# Shaping a nanobody against a DUF4376 domain-containing protein

A lone tryptophan is the bulkiest residue in our site on the target, a DUF4376 domain-containing protein. It sits on a helix, in a surface that also includes strands and loops.

Target sequence: MYAINGAGFRAISEASDLQAGEVLSLEFPEHLIGPPTTLEGMKLAAKARATQLRWECETGGVSIGDVQVGSTTEDQNRISSVLAAAGLGTVEQVDFKANSGWVTLTLAEIRGIAAAISAHVQACFTAERAHHEAIDAIGNIEELQAYDVAAGWPA

Starting nanobody: EVQVVESGGGLVQPGGSLRLSCAASGFTFSSKNEIIAWYRQAPGNQHERVAIIFLDGSTEYPDSVKGRFTISRDNAKNTGYLQMNSLKSEDTAVYYCARIYLPEHGYGHLVYWGQGTQVTVSS

Computed backbone of the complex, before any changes:
Amino acid sequence: MYAINGAGFRAISEASDLQAGEVLSLEFPEHLIGPPTTLEGMKLAAKARATQLRWECETGGVSIGDVQVGSTTEDQNRISSVLAAAGLGTVEQVDFKANSGWVTLTLAEIRGIAAAISAHVQACFTAERAHHEAIDAIGNIEELQAYDVAAGWPA
Amino acid sequence: EVQVVESGGGLVQPGGSLRLSCAASGFTFSSKNEIIAWYRQAPGNQHERVAIIFLDGSTEYPDSVKGRFTISRDNAKNTGYLQMNSLKSEDTAVYYCARIYLPEHGYGHLVYWGQGTQVTVSS
Repeated sequence: MYAINGAGFRAISEASDLQAGEVLSLEFPEHLIGPPTTLEGMKLAAKARATQLRWECETGGVSIGDVQVGSTTEDQNRISSVLAAAGLGTVEQVDFKANSGWVTLTLAEIRGIAAAISAHVQACFTAERAHHEAIDAIGNIEELQAYDVAAGWPA
Repeated sequence: EVQVVESGGGLVQPGGSLRLSCAASGFTFSSKNEIIAWYRQAPGNQHERVAIIFLDGSTEYPDSVKGRFTISRDNAKNTGYLQMNSLKSEDTAVYYCARIYLPEHGYGHLVYWGQGTQVTVSS
């Protein structure tokens, strides 16, 4: 079964998996995947592309100075768990295994990493929204064909 | 760069068989979140879905091709296939592969179309 909103559709296992603004479809929503020969169909495809690029950008890591830090959902959750432990007074520093070797991070450094990841994730969603709004404003096929959905994403 | 390329089309006599391939490259998606569908379009007609394989591996076919067409996938080769048997003149069309990705962690879907491959059934 599928959940449908203004951005497209996603697969779901149960009706309780619906989120706000979504409509349930038990059938494959074929009207959303037809060949992009109309302006409306091409807009749907471009917006779906922007959403996928946002996911890739969001989970593709973030650079902090010269260091590349992971930003997958697992990375985000791990950082949140460390900050929760610090709030309980059980952790003051963390040993971190990077691709370049082991490093010990202070609580201040972990907070800095968490802030950088949060800013990166927010920038990705801001870029996605900007693309969706720009695509919606396009009035003809030629302009949409020239639109570069790959531009404007956070590094 | 994501690319989808169909191949395997051509001229065949009625009753013959063809196997179409739909190769994809440049994907950054997990293949477990992909639906593959085959469409065809004859001149003057709207496109028609002739086969689909869903995320759970189940398949669907319209009555016009059921029993004659079989969709399959080889995830190791990132390739979908359409086996077409007992071909008829009314099967003459351009065949398009759609690769439909459904992200686990986000909204919407992604559709990648090939440029099509011609199938002509004629004596």

Every structure and binding outcome here comes from computation rather than experiment. Numbering is sequential along each chain, with no antibody scheme. Each design is compared with the parent, the best design so far, and all replacements are in the binder.

## Isoleucine 100 to threonine, tyrosine 101 to leucine

In CDR3, the third binding loop, Ile100 rests against target Ile33 and Tyr101 against target Gln52. The predicted verdict on replacing both: binding worsens. No reliable pose emerges, so contacts cannot explain the loss.

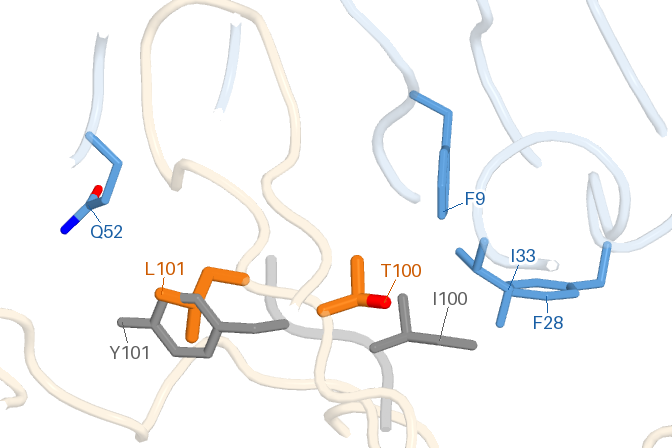
Isoleucine 100 to threonine and tyrosine 101 to leucine, with old side chains gray, new ones orange, and target Phe9, Phe28, Ile33 and Gln52 blue. The close-ups each come from a single predicted structure, whose polar contacts are dashed; some don't hold up in repeat predictions, and the text doesn't count them.

## Tyrosine 112 to aspartate

Tyr112, late in CDR3, only grazes target Arg49. The computed effect of aspartate on binding is favorable. Asp112 forms a salt bridge with that arginine, which probably outweighs the lost contact between binder Phe29 and target Gln52. We keep it.

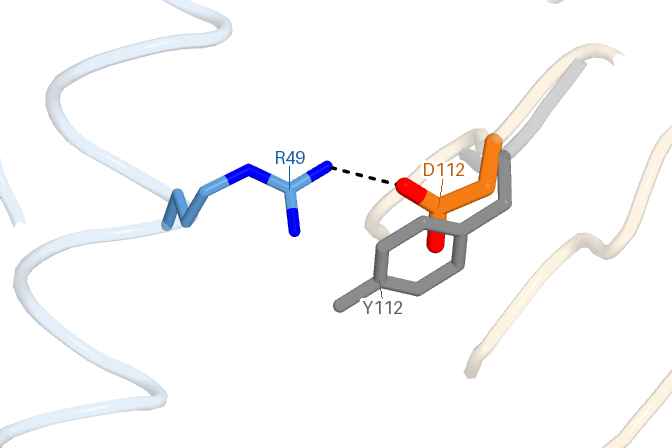
Tyrosine 112 to aspartate, beside target Arg49.

## Glycine 106 to isoleucine

Gly106 in CDR3 has no stable target contact. Were the binder to take on isoleucine here, predicted binding would improve. Ile106 lies against target Thr51, Gln52 and Trp55, plausibly burying helix surface that glycine leaves exposed. This design becomes the parent.

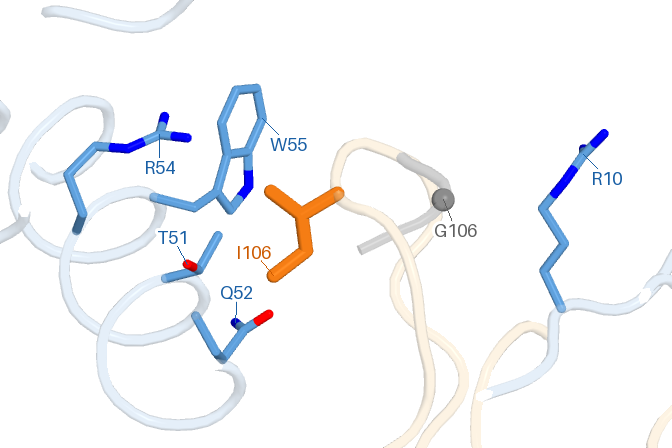
Glycine 106 to isoleucine, with target Thr51, Gln52 and Trp55.

## Phenylalanine 54 to methionine

Phe54 in CDR2 touches target Phe28. Methionine is predicted to render the binder about as potent as the parent. It meets the same ring, suggesting that either hydrophobic side chain serves. The parent is unchanged.

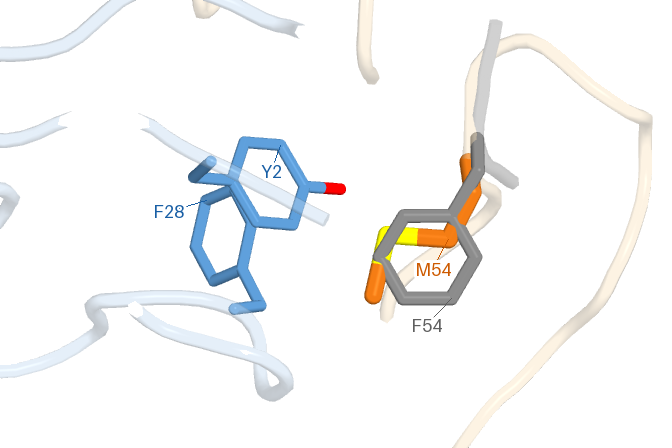
Phenylalanine 54 to methionine, with target Tyr2 and Phe28.

## Leucine 102 to asparagine

Leu102 in CDR3 leans on Phe9, in a target strand. The modelled binding outlook for asparagine is likely negative. Asn102 hydrogen-bonds to the backbone of target Phe9 and touches target Arg10, but the packing against Phe9 disappears. The new bond may not repay the cost of removing water from an amide.

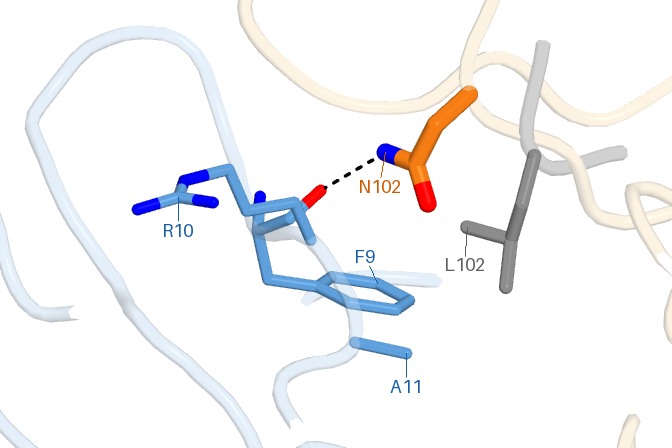
Leucine 102 to asparagine, with target Phe9, Arg10 and Ala11.

## Leucine 110 to phenylalanine

Leu110 in CDR3 nestles against target Ala48, Arg49 and Gln52. With phenylalanine there, the binder's predicted grip loosens. The ring reaches the same residues, but binder Asp112 loses its salt bridge, perhaps because the extra bulk disturbs their shared arginine partner.

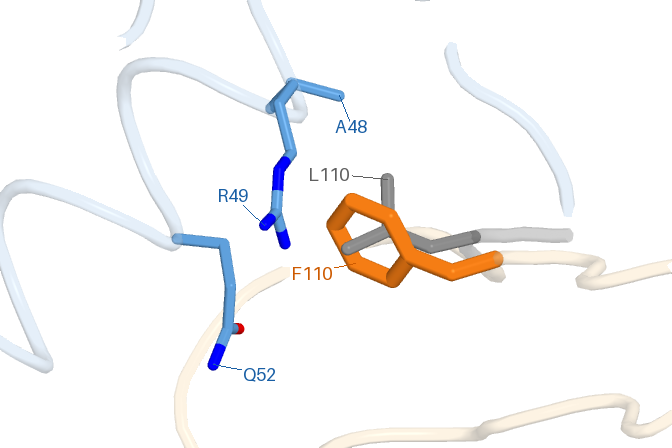
Leucine 110 to phenylalanine, with target Ala48, Arg49 and Gln52.

## Leucine 102 to valine, glycine 108 to asparagine

Leu102 contacts target Phe9, which Gly108, also in CDR3, merely brushes. The computed verdict on this pair: binding worsens. Yet Val102 reaches target Tyr2, Phe9, Arg10 and Ala11, while Asn108 touches target Ala48 and Thr51 and hydrogen-bonds to the Ala48 backbone. Binder Tyr107 loses a hydrogen bond to target Glu22 but gains a backbone bond to target Phe9, so the contacts offer no clear explanation.

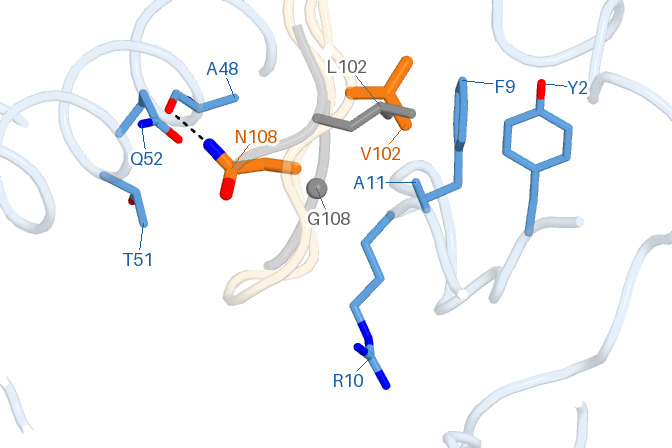
Leucine 102 to valine and glycine 108 to asparagine, with target Tyr2, Phe9, Ala48 and Thr51.

## Leucine 55 to proline, leucine 102 to valine, tyrosine 107 to proline, glycine 108 to serine

Leu55 in CDR2 skims target Ala11. In CDR3, Leu102 and, faintly, Gly108 meet target Phe9, while Tyr107 touches target Arg10 and hydrogen-bonds to target Asn5 and Glu22. The predicted effect of these replacements on binding is favorable.

Pro55 makes no lasting contact, and Val102 again spans target Tyr2 and Phe9 through Ala11. Pro107 lies against target Thr51 and Trp55, and Ser108 hydrogen-bonds to the backbone of target Ala48. Proline may stiffen CDR3 in a useful shape, but no single replacement can take the credit. All four carry forward.

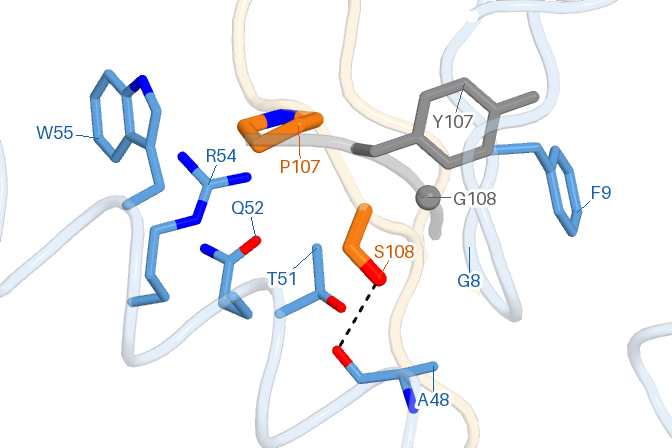
Tyrosine 107 to proline and glycine 108 to serine, with target Ala48, Thr51, Gln52 and Trp55.

## Phenylalanine 54 to methionine, serine 108 to asparagine

Phe54 rests on target Phe28; Ser108 bonds to target Ala48 and touches target Thr51 and Gln52. Were the binder to take on both replacements, modelled binding would improve. Met54 retains the Phe28 contact, Asn108 fits against target Gly8 and Ala48, and binder Val111 gains a backbone hydrogen bond to target Arg49. Both replacements join the parent.

Methionine's earlier neutrality hints that asparagine matters more, though that comparison uses another parent. Asn108 also appears in an earlier unfavorable pair, so its value may depend on the surrounding loop.

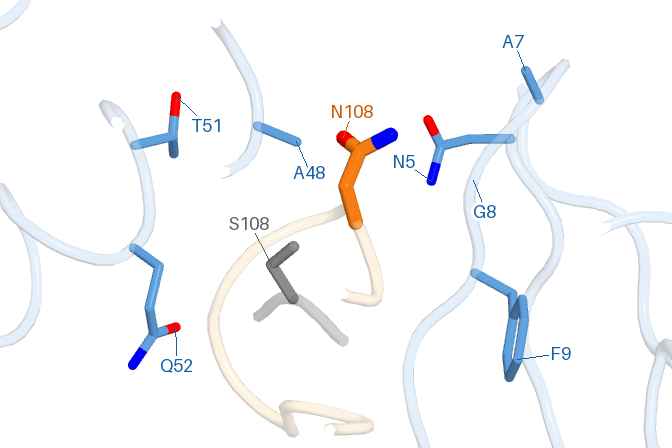
Serine 108 to asparagine, with target Gly8, Ala48, Thr51 and Gln52.

## Leucine 110 to glutamine

Leu110 covers target Ala48, Arg49 and Gln52. Glutamine may render the binder less potent than the parent, by prediction. Gln110 holds no steady contact and the pose shifts, suggesting that leucine's nonpolar surface helps position the binder.

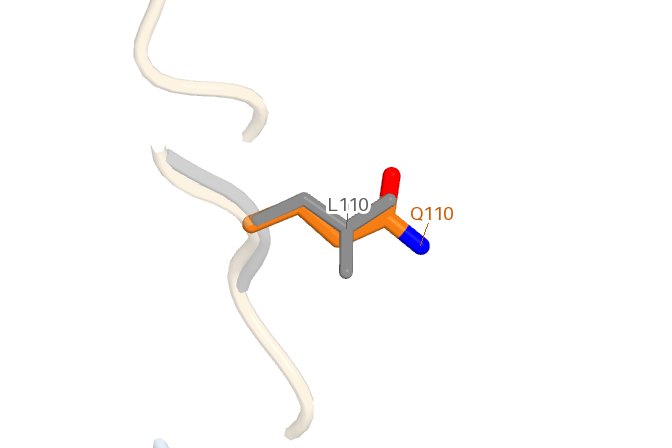
Leucine 110 to glutamine, with the old binder laid onto the new pose.

## Valine 102 to methionine

Val102 sits among target Tyr2, Phe9, Arg10 and Ala11. The computed binding outlook for methionine is likely negative. Met102 misses Arg10, and backbone hydrogen bonds vanish between binder Pro103 and target Ala11 and between binder Pro107 and target Phe9. The longer side chain may push the loop off the strand.

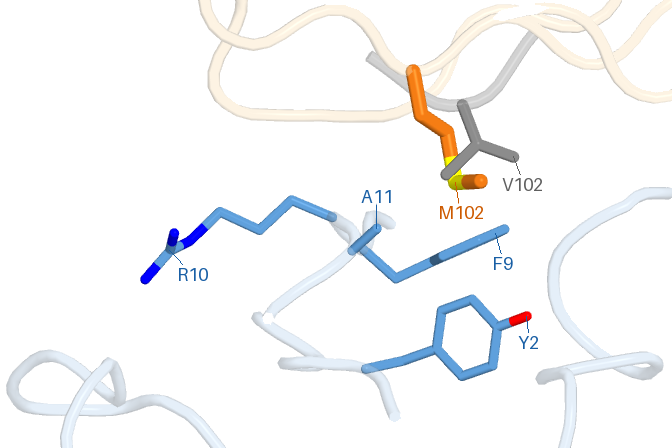
Valine 102 to methionine, with target Tyr2, Phe9, Arg10 and Ala11.

## Isoleucine 100 to valine, valine 102 to tyrosine, valine 111 to tryptophan, aspartate 112 to threonine

Within CDR3, Ile100 touches target Phe28 and Ile33, Val102 the target strands, and Val111 target Ile33 and Arg49. Asp112 pairs with that arginine. With all four altered, the binder's predicted grip loosens.

Val100 gives up target Phe28, which Tyr102 now reaches. Trp111 moves onto target Gly34, Pro35 and Pro36, and Thr112 has no stable partner. Binder framework Tyr39 also leaves target Glu30 and Ile33. Losing the salt bridge is only one possible cause.

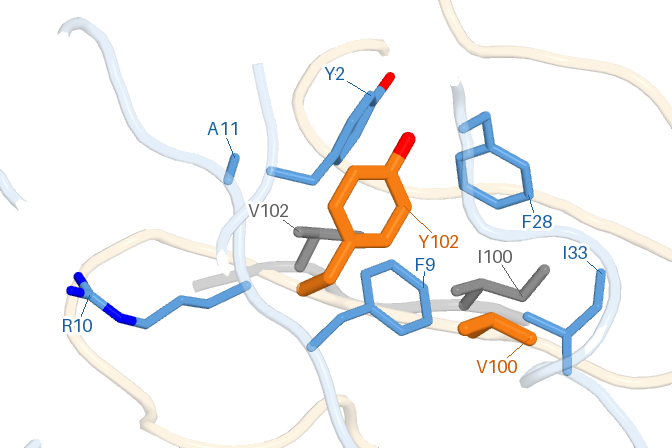
Valine 102 to tyrosine and isoleucine 100 to valine, with target Tyr2, Phe9, Phe28 and Ile33.

## Leucine 110 to histidine

Leu110 lies on the target helix at Ala48, Arg49 and Gln52. The predicted verdict on histidine: binding worsens greatly. His110 finds no firm contact, while binder His105 loses target Trp55 and binder Ile106 loses target Gln52. A rigid, polar ring apparently suits this patch poorly and unsettles the loop.

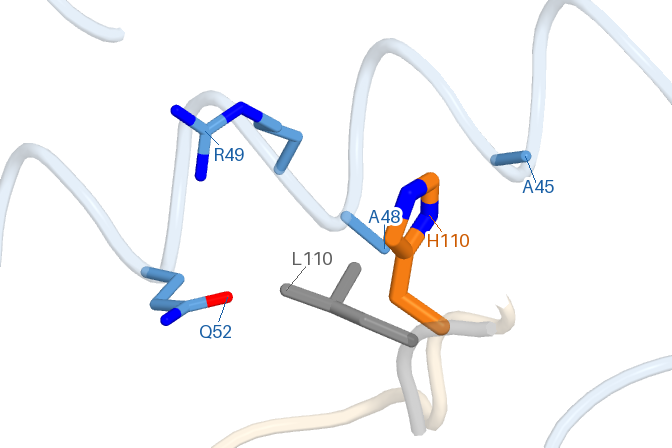
Leucine 110 to histidine, with target Ala45, Ala48, Arg49 and Gln52.

## Aspartate 112 to glutamate

Asp112 holds the salt bridge to target Arg49. The modelled effect of glutamate on binding is detrimental. Despite its identical charge, Glu112 scarcely meets the arginine, and binder Val111 loses its contacts too. One extra methylene probably misplaces the carboxylate.

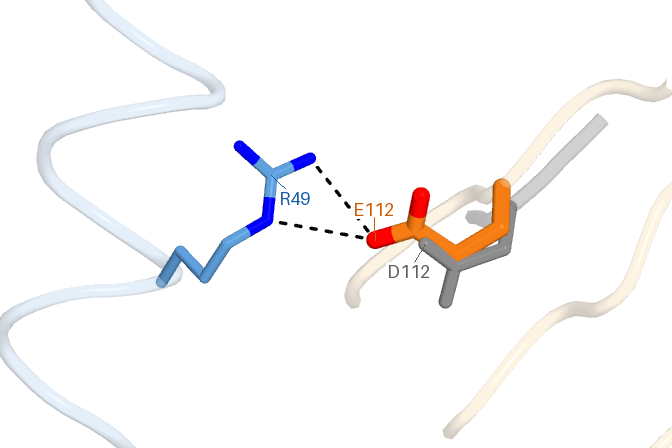
Aspartate 112 to glutamate, beside target Arg49.

## Valine 102 to phenylalanine, isoleucine 106 to glycine, asparagine 108 to glycine, aspartate 112 to tyrosine

Val102 engages the target strands, Ile106 the target helix, Asn108 target Gly8 and Ala48, and Asp112 target Arg49. Were the binder to take on all four replacements, a large loss of binding would be expected. Phe102 touches only target Phe9 and Arg10, both glycines make glancing contacts, and Tyr112 rests on the arginine without a salt bridge. Any of these could contribute.

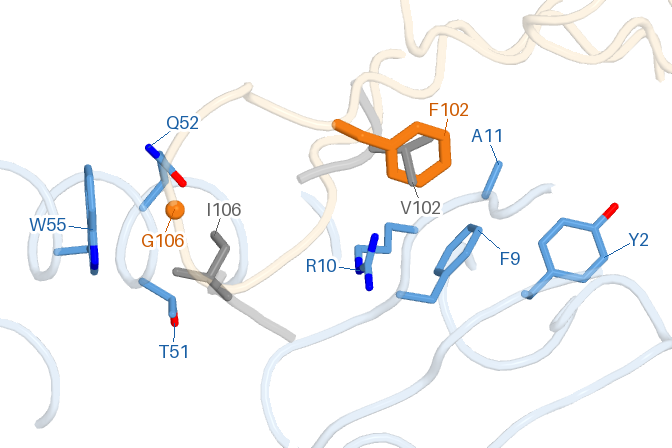
Valine 102 to phenylalanine and isoleucine 106 to glycine, with target Phe9, Arg10, Gln52 and Trp55.

## Valine 102 to phenylalanine

Here only Val102 changes, at its seat against target Tyr2, Phe9, Arg10 and Ala11. Phenylalanine is predicted to render the binder far less potent than the parent. Phe102 loses target Tyr2, and binder Pro103 and Glu104 lose backbone hydrogen bonds to target Ala11 and Arg10, respectively. As with methionine, bulk seems to keep the loop from lying close to the strand.

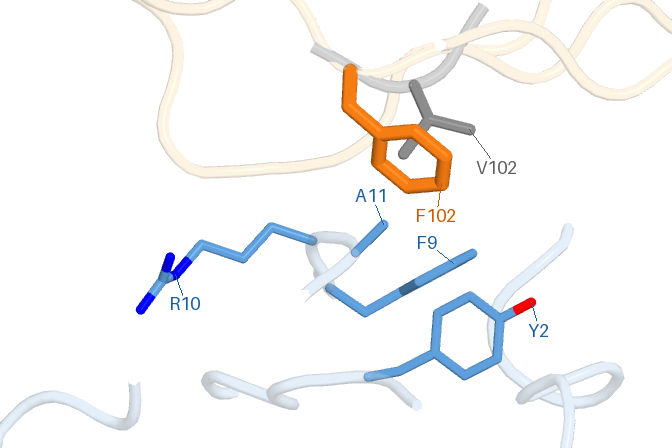
Valine 102 to phenylalanine, with target Tyr2, Phe9, Arg10 and Ala11.

## What this target wants

The best design carries Met54, Pro55, Val102, Ile106, Pro107, Asn108 and Asp112. It is predicted to bind far better than the start, with moderate confidence in the modelled interface.

Final sequence: EVQVVESGGGLVQPGGSLRLSCAASGFTFSSKNEIIAWYRQAPGNQHERVAIIMPDGSTEYPDSVKGRFTISRDNAKNTGYLQMNSLKSEDTAVYYCARIYVPEHIPNHLVDWGQGTQVTVSS

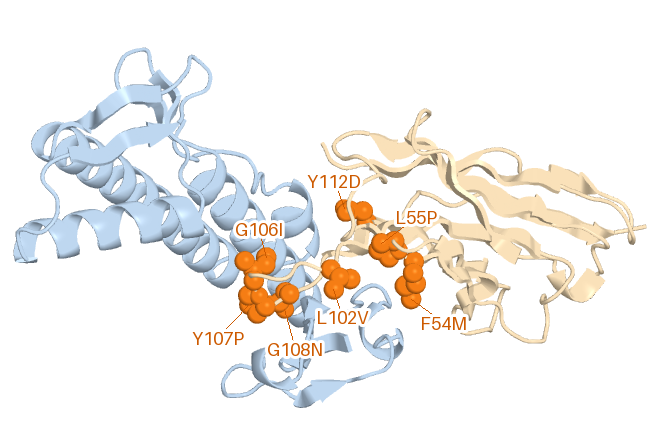
The whole final complex, with the target pale blue, the binder pale orange and side chains that differ from the start as orange spheres.

The predictions favor a CDR3 that engages both helix and strand. Along the helix, they favor isoleucine over glycine at binder position 106, beside target Trp55; leucine at 110, against target Ala48, Arg49 and Gln52; and the short, acidic aspartate at 112, paired with target Arg49.

Along the strand, they favor a compact aliphatic residue at binder position 102, which appears to leave room for backbone hydrogen bonds. Binder Val102, Pro55, Pro107 and Asn108 are supported only in combination. Phenylalanine and methionine serve about equally at binder position 54, against target Phe28. Binder framework Tyr39 and Arg49 engage target Glu30, though neither is varied.

The predictions disfavor polar or bulky side chains at binder position 102, polar or aromatic ones at 110, and a longer acid at 112.